A glutamate projects from one of the helices of *Pseudomonas aeruginosa* 5-carboxymethyl-2-hydroxymuconate Delta-isomerase, near a patch of alanines with further acidic residues around it. This surface was the target for a nanobody.

Target sequence: MPHLVIEATANLRLETSPGELLEQANAALFASGQFGEADIKSRFVTLEAYRQGTAAVERAYLHACLSILDGRDAATRQALGESLCEVLAGAVAGGGEEGVQVSGGEEGVQV

Starting nanobody: EVQLLESGGGLVQAGDSLRLSCAASGRTSRIKMVGWFRQAPGKEREFVAAINLKGGITYYADSVKGRFTISRDNAKNTVYLQMNSLKPEDTAIYYCAAALFAAEKYFNLERVYLYWGQGTQVTVSS

Backbone model:
């Protein structure tokens, strides 16, 4: 069944609450037609220890990992990732500000 | 939690204009996109128009482009569908619907919209 984990560095500024972000993400996954409504499970995790790169600058990022069962083709996995990226980018203050990385990772296998 | 109420439907003659309203109430800050759909007797419900509330980008079905205009008044939490040059084939029940995310790729699919109004009848006589 689909599981979404959104991990964000503690210093990341969001335009929406984590709960609203999860609601938007679940709605986007349901809109794909790939999943039953009640089967979509998501959670938000604040990262207290994190590092991006080697430069001596403060950076913030967000990463999402969607885990689904086998059997979907690459185009479907890409579309799911793109939809999630749009939701996540819209939630980050300034929408794609430097120092924010958003990826709609799809594993396509086990977690 | 989000309720939608359509108004402005009625009986008009071909060539007339009509403006539909979709008033949103409840937790309206969650709404990111509003769409209009219609269902004629004996037909499947079809997409008419949508508006992305964040940037104001609009989308139209080919059958209504140039005749219909979707717009919004964020202060009143209301979306409008201005319907000009109406034809008998525009006769349908018109539904407004709300989505919790801006679905740029899937704006015309019903499953994108989680909240729906009860519909308002538009009848266009020849």
């Amino acid at each position: 069944m689909p599981h979404l984990v959104i991990e964000a560095t503690a210093n990341l500024r969001l335009e929406t609450s984590p709960g609203e972000l999860l609601e938007q993400a679940n709605a986007a996954l349901f809109a794909s037609g790939q999943f039953g409504e009640a089967d979509i499970k998501s959670r938000f995790v604040t990262l207290e220890a994190y590092r991006q790169g080697t430069a001596a600058v403060e950076r913030a990022y967000l990463h999402a990992c969607l885990s689904i069962l086998d059997g979907r083709d690459a185009a479907t996995r890409q579309a799911l990732g793109e939809s999630l990226c749009e939701v996540l980018a819209g939630a980050v203050a300034g929408g794609g500000e430097e120092g924010v990385q958003v990826s709609g990772g799809e594993e396509g296998v086990q977690v | 939690e989000v309720q939608l109420l359509e108004s402005g439907g009625g009986l008009v003659q071909a060539g007339d204009s009509l403006r539909l309203s979709c008033a949103a109430s409840g937790r309206t800050s969650r709404i990111k996109m509003v769409g209009w759909f219609r269902q004629a007797p004996g037909k499947e419900r079809e997409f008419v128009a949508a508006i992305n509330l964040k940037g104001g980008i609009t989308y139209y079905a080919d059958s209504v482009k140039g005749r219909f205009t979707i717009s919004r008044d964020n202060a009143k939490n209301t979306v409008y569908l201005q319907m000009n040059s109406l034809k008998p084939e525009d006769t349908a029940i018109y539904y407004c619907a709300a989505a919790l995310f801006a679905a740029e790729k899937y704006f015309n699919l019903e499953r994108v919209y989680l909240y729906w109004g009860q519909g308002t009848q538009v009848t266009v006589s020849s």

Every structure and outcome here was computed, with each verdict resting on a modelled interface and none on an experiment. Residues are numbered sequentially along each chain, not by an antibody scheme.

That glutamate was target E86, and the starting design placed E104 of its CDR3 close by, like charge against like. Nanobody F101 covered target A27, A28, A31 and V87, while L100 rested against target E23. Nanobody R30 and K105 formed salt bridges with target E23 and E82, respectively, and R111 hydrogen-bonded to the target backbone at A31 and S32. Each variant was made from the baseline, the best design up to that point, and compared with it.

The first variant combined K32->I in CDR1 with V112->I and L114->V in CDR3, and was predicted to be deleterious. The original side chains had only grazed target Q24, A31 and A27, respectively. The variant could not be placed reliably on the target, so no single substitution could be blamed, and the starting design remained the baseline.

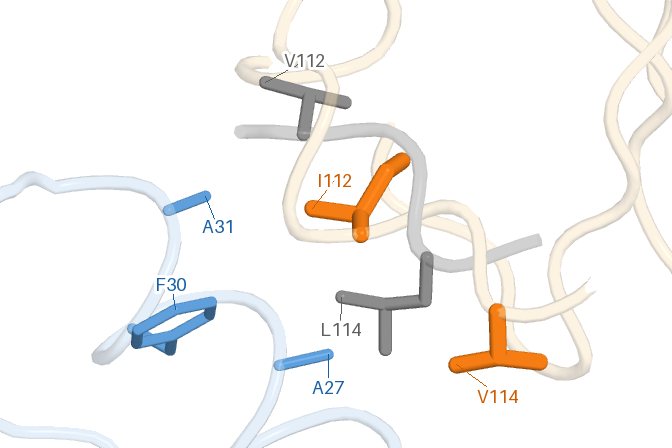
V112->I and L114->V near target A27, F30 and A31, with old side chains gray, new ones orange and target residues blue. Only one of the repeated predictions is pictured each time, with dashes for its possible hydrogen bonds; a bond that most other predictions lack is treated as absent in the text.

With I31->L in CDR1, predicted binding was unchanged. Neither isomer made a persistent target contact, which probably left little for the altered branching to affect. The baseline stayed as it was.

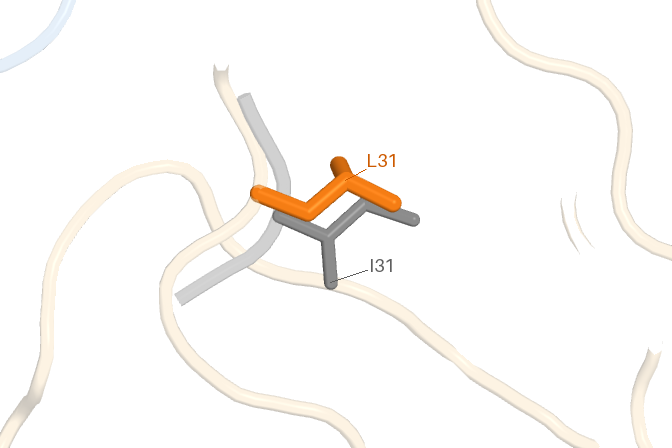
I31->L, with no target residue close enough to be drawn.

Pairing N52->K in CDR2 with E104->S in CDR3 was predicted to boost binding. Serine replaced the like-charge encounter with target E86 by a hydrogen bond, and K52 just reached the same carboxylate, where asparagine had made no steady contact. Both changes suited an acidic partner, though their contributions could not be separated. This became the baseline.

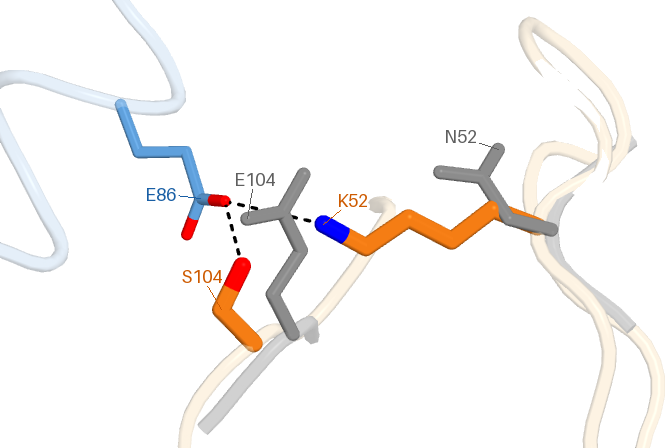
E104->S and N52->K beside target E86.

F101->N in CDR3 was computed to be unfavorable and was dropped. The phenyl ring had spread across target Q24, A27, A28, A31 and V87, whereas the asparagine variant had no dependable binding geometry. Alanines leave a shallow, nonpolar surface that a small polar amide would presumably cover poorly.

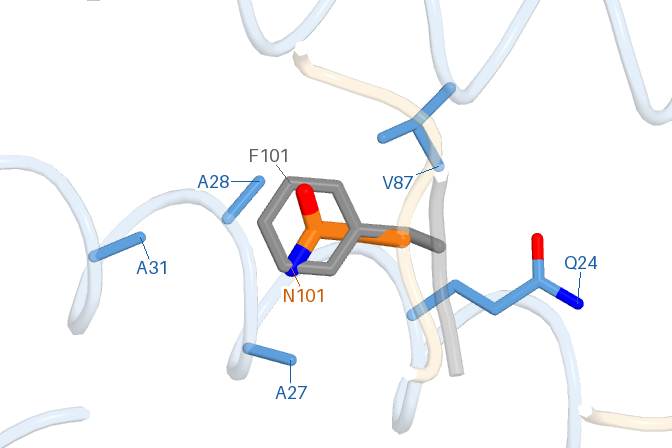
F101->N with target Q24, A27, A28, A31 and V87.

Together, S104->G and Y106->L in CDR3 were predicted to be neutral. Glycine gave up the hydrogen bond to target E86, and leucine lost the tyrosine's contact with target A31 and S32. Nanobody R111 also lost a hydrogen bond to the backbone of target F30. However, nanobody K32 gained a salt bridge to target E20 and L114 settled against target F30, perhaps compensating. Neither substitution was kept.

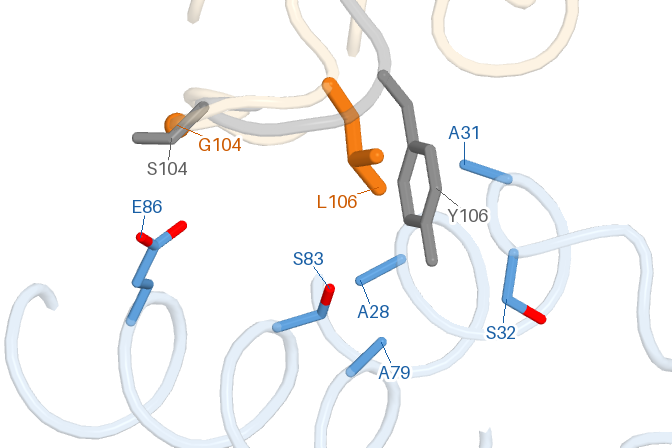
Y106->L and S104->G with target A28, A31, S32, A79, S83 and E86.

The combination of G55->S in CDR2 and F101->P in CDR3 was predicted to be strongly deleterious, and was discarded. G55 had made no steady target contact, and the variant yielded no reliable complex. Proline both removes the aromatic ring and constrains the backbone, making it the likelier cause, although the serine was not tested alone.

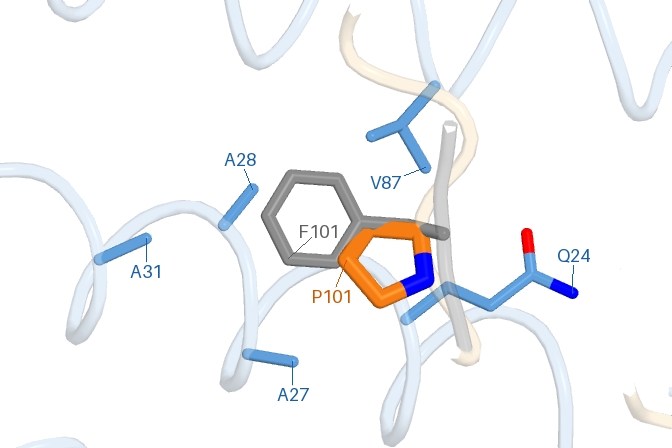
F101->P with target Q24, A27, A28, A31 and V87.

F101->Y with S104->E left predicted binding unchanged. Tyrosine preserved the ring's contacts with target Q24, A27, A28 and V87, though both it and nanobody Y106 lost A31. The restored glutamate hydrogen-bonded to target E86 through backbone, as did nanobody K105. An aromatic ring thus seemed sufficient at 101, and the tolerance of E104 cautioned against attributing the earlier gain solely to removing its charge. The baseline was retained.

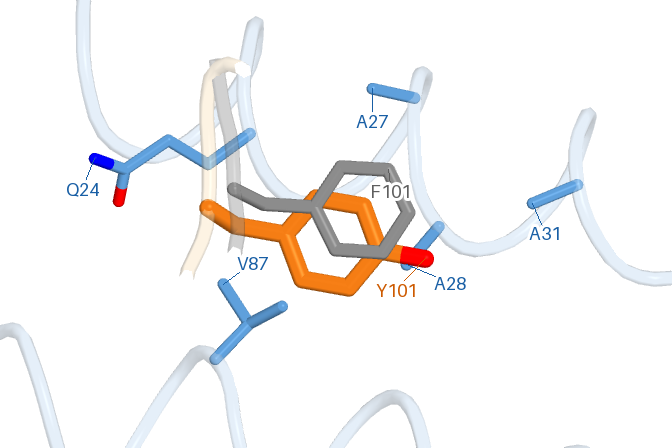
F101->Y with target Q24, A27, A28, A31 and V87.

A103->S in CDR3 was computed to be favorable and was carried forward. Alanine had made no lasting contact, while serine brushed target E86, and nanobody F101 lost its contact with target A31. A hydroxyl is a reasonable neighbor for a carboxylate, but these contacts did not really explain the gain.

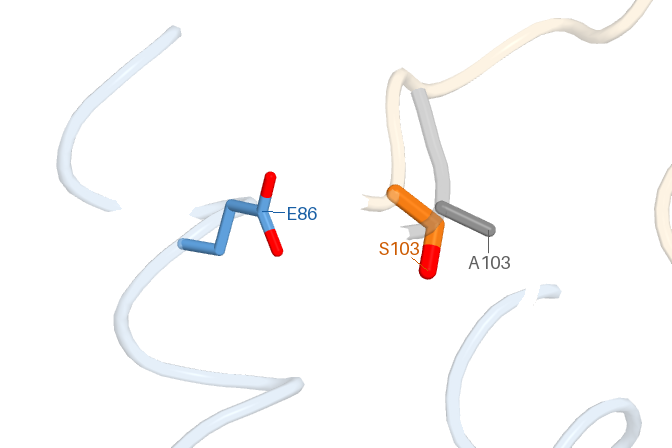
A103->S beside target E86.

For L100->E in CDR3, the prediction was neutral. Leucine's nonpolar contact with target E23 gave way to a close approach of like charges, yet the backbone hydrogen bond to target Q24 survived. That bond may have mattered more than the side chain did. Leucine stayed in the baseline.

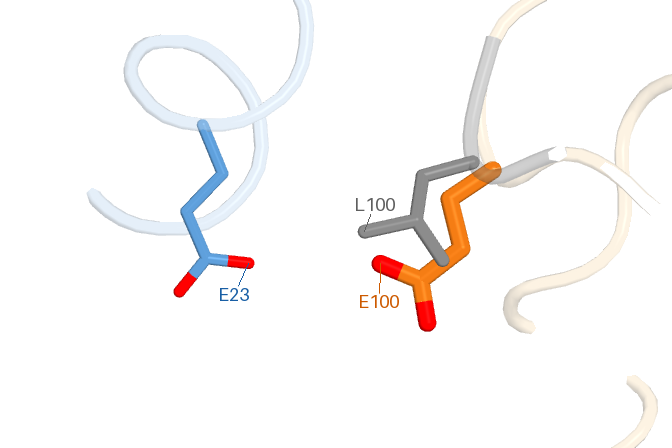
L100->E beside target E23.

Predicted binding improved with L100->V, K105->F and L109->T, all in CDR3. Valine lay against target E23 and Q24 and kept the backbone hydrogen bond, while threonine, like leucine before it, only skimmed target A31. Lysine had contacted target A79 and formed a salt bridge with E82; phenylalanine instead lay along E82, S83 and E86. Glutamates have nonpolar stems, which plausibly offered the ring a seat. Elsewhere, nanobody K32 paired with target E20, Y106 met target S83, and R111 met target G33. All three substitutions entered the baseline, with the credit unresolved among them.

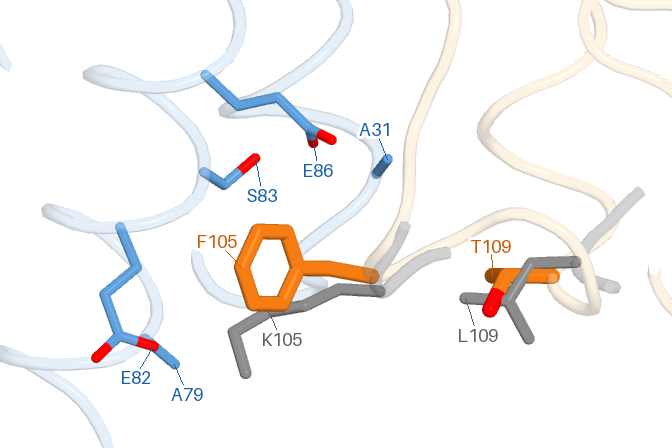
K105->F and L109->T with target A31, A79, E82, S83 and E86.

V112->A in CDR3 was predicted to be beneficial. Valine had pressed against target A31, whereas alanine scarcely reached it, and nanobody Y106 gained a hydrogen bond to target S83. Removing bulk may have let the loop seat more comfortably. The alanine was carried forward.

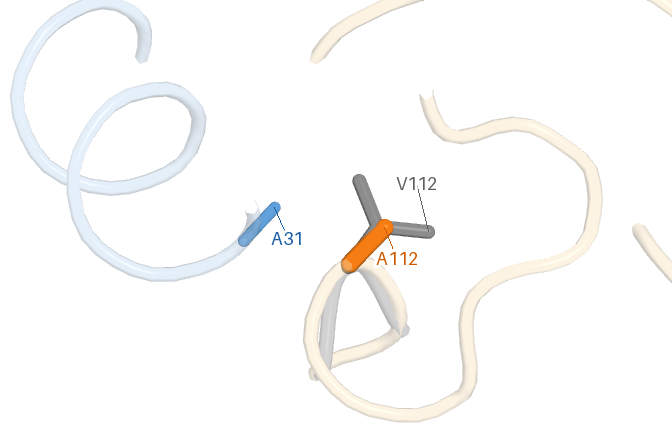
V112->A beside target A31.

A102->G in CDR3 made no appreciable difference to predicted binding. Both residues were only marginally in contact with target E86, so the methyl group apparently contributed little. The baseline kept its alanine.

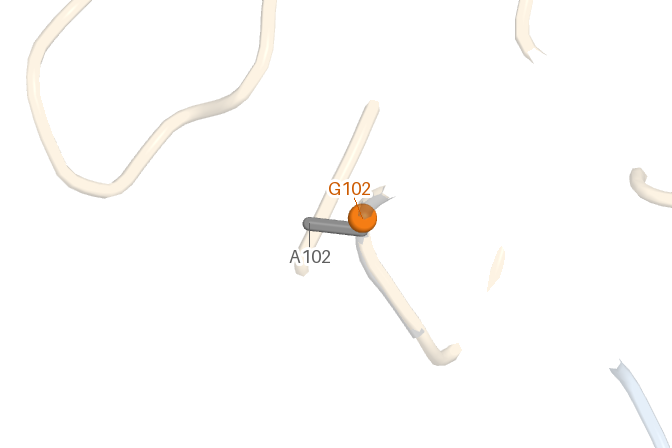
A102->G, with no target residue near enough to be drawn.

The CDR3 pair V100->I and F105->L was computed to be neutral and was not adopted. Isoleucine kept the contact with target E23 and the backbone bond to Q24, and also reached A27. Leucine covered target A79, E82 and S83 but released E86, suggesting that an aliphatic side chain could serve here too. The salt bridge from nanobody K32 to target E20 and the hydrogen bond from Y106 to target S83 both disappeared without a net predicted cost.

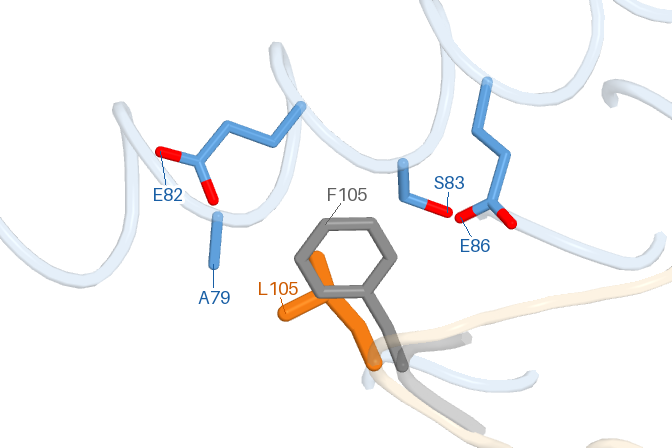
F105->L with target A79, E82, S83 and E86.

Combining F101->D, S103->T and L114->F in CDR3 was predicted to diminish binding sharply. Aspartate held on to target Q24 but abandoned A27 and A28, and nanobody Y106 lost its hydrogen bond to target S83. T103 gained a hydrogen bond to target E86, and F114 lay against target A27 where leucine had grazed E23, but these gains did not rescue the variant. Trading the ring for a carboxylate beside the alanine patch was the most plausible cause, though it was not isolated. The baseline stood.

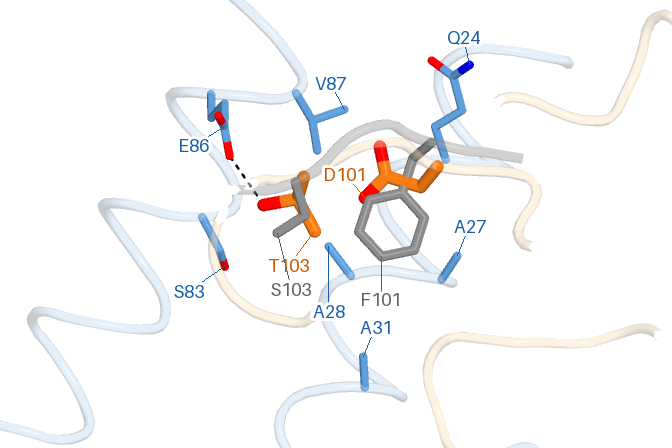
F101->D and S103->T with target Q24, A27, A28, A31, S83, E86 and V87.

With S104->N in CDR3, predicted binding was reduced. Asparagine kept the serine's backbone and side-chain hydrogen bonds to target E86 and added close packing, so the local contacts did not explain the loss. Farther away, the salt bridges from nanobody K32 and K54 to target E20 and E15 vanished, as did the contact of V100 with target E23, perhaps reflecting a shift of the whole nanobody. Serine was retained.

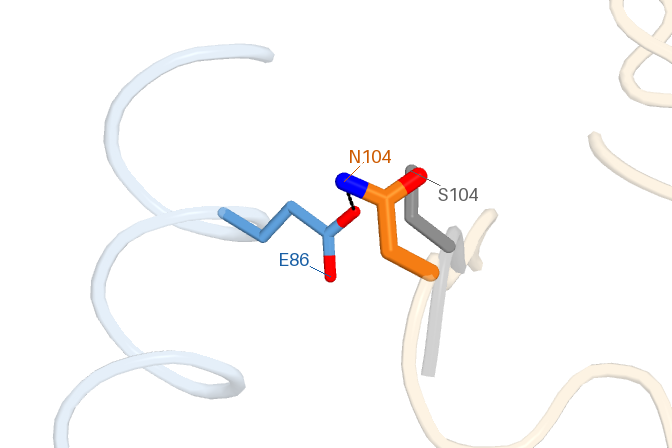
S104->N beside target E86.

R111->Q in CDR3 was predicted to be neutral. Arginine had hydrogen-bonded to the backbone of target F30 and F35 and lain against F30 and G33. Glutamine kept only the interactions with F30, suggesting that a neutral polar side chain was adequate. The baseline was unchanged.

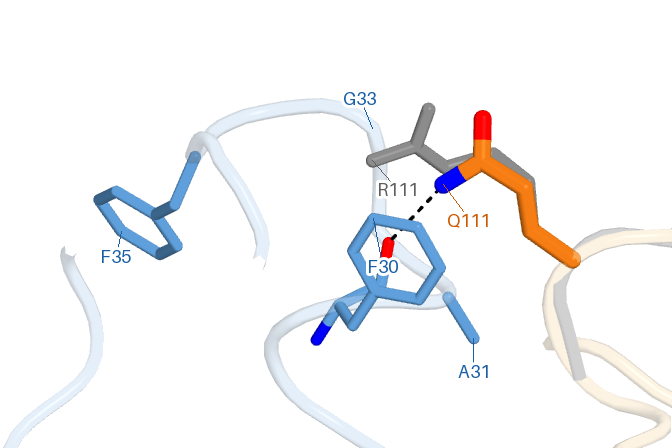
R111->Q with target F30, A31, G33 and F35.

The best design overall was therefore the V112->A variant, which also carried N52->K, L100->V, A103->S, E104->S, K105->F and L109->T. Its interface was modelled with confidence, and its predicted binding was far better than that of the starting nanobody.

Final nanobody: EVQLLESGGGLVQAGDSLRLSCAASGRTSRIKMVGWFRQAPGKEREFVAAIKLKGGITYYADSVKGRFTISRDNAKNTVYLQMNSLKPEDTAIYYCAAAVFASSFYFNTERAYLYWGQGTQVTVSS

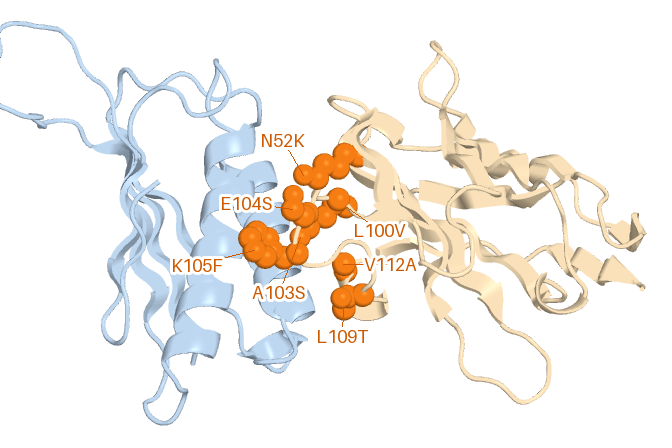
The final complex, with the target pale blue, the nanobody pale orange and side chains that differ from the start as orange spheres.

Against this target, the predictions favored an interface carried mainly by CDR3. The clearest preference was for an aromatic ring at nanobody position 101, over target Q24, A27 and A28; every variant with asparagine, proline or aspartate there fared worse. Near target E86, the favored arrangement was serines at nanobody positions 103 and 104, with K52 forming a salt bridge; asparagine at 104 was one to avoid. A hydrophobic residue at 105 suited the stretch around target E82 and S83, and alanine at 112 was preferred to valine beside target A31.

Nanobody position 100 accepted varied side chains while its backbone bonded to target Q24, and either arginine or glutamine at 111 could engage the backbone of target F30. Around this core, nanobody R30, K32 and K54 paired with target E23, E20 and E15, respectively, although their individual worth was not established. Overall, the predictions favored keeping the alanine patch under a ring and meeting the surrounding glutamates with small hydroxyls, basic side chains or nonpolar packing.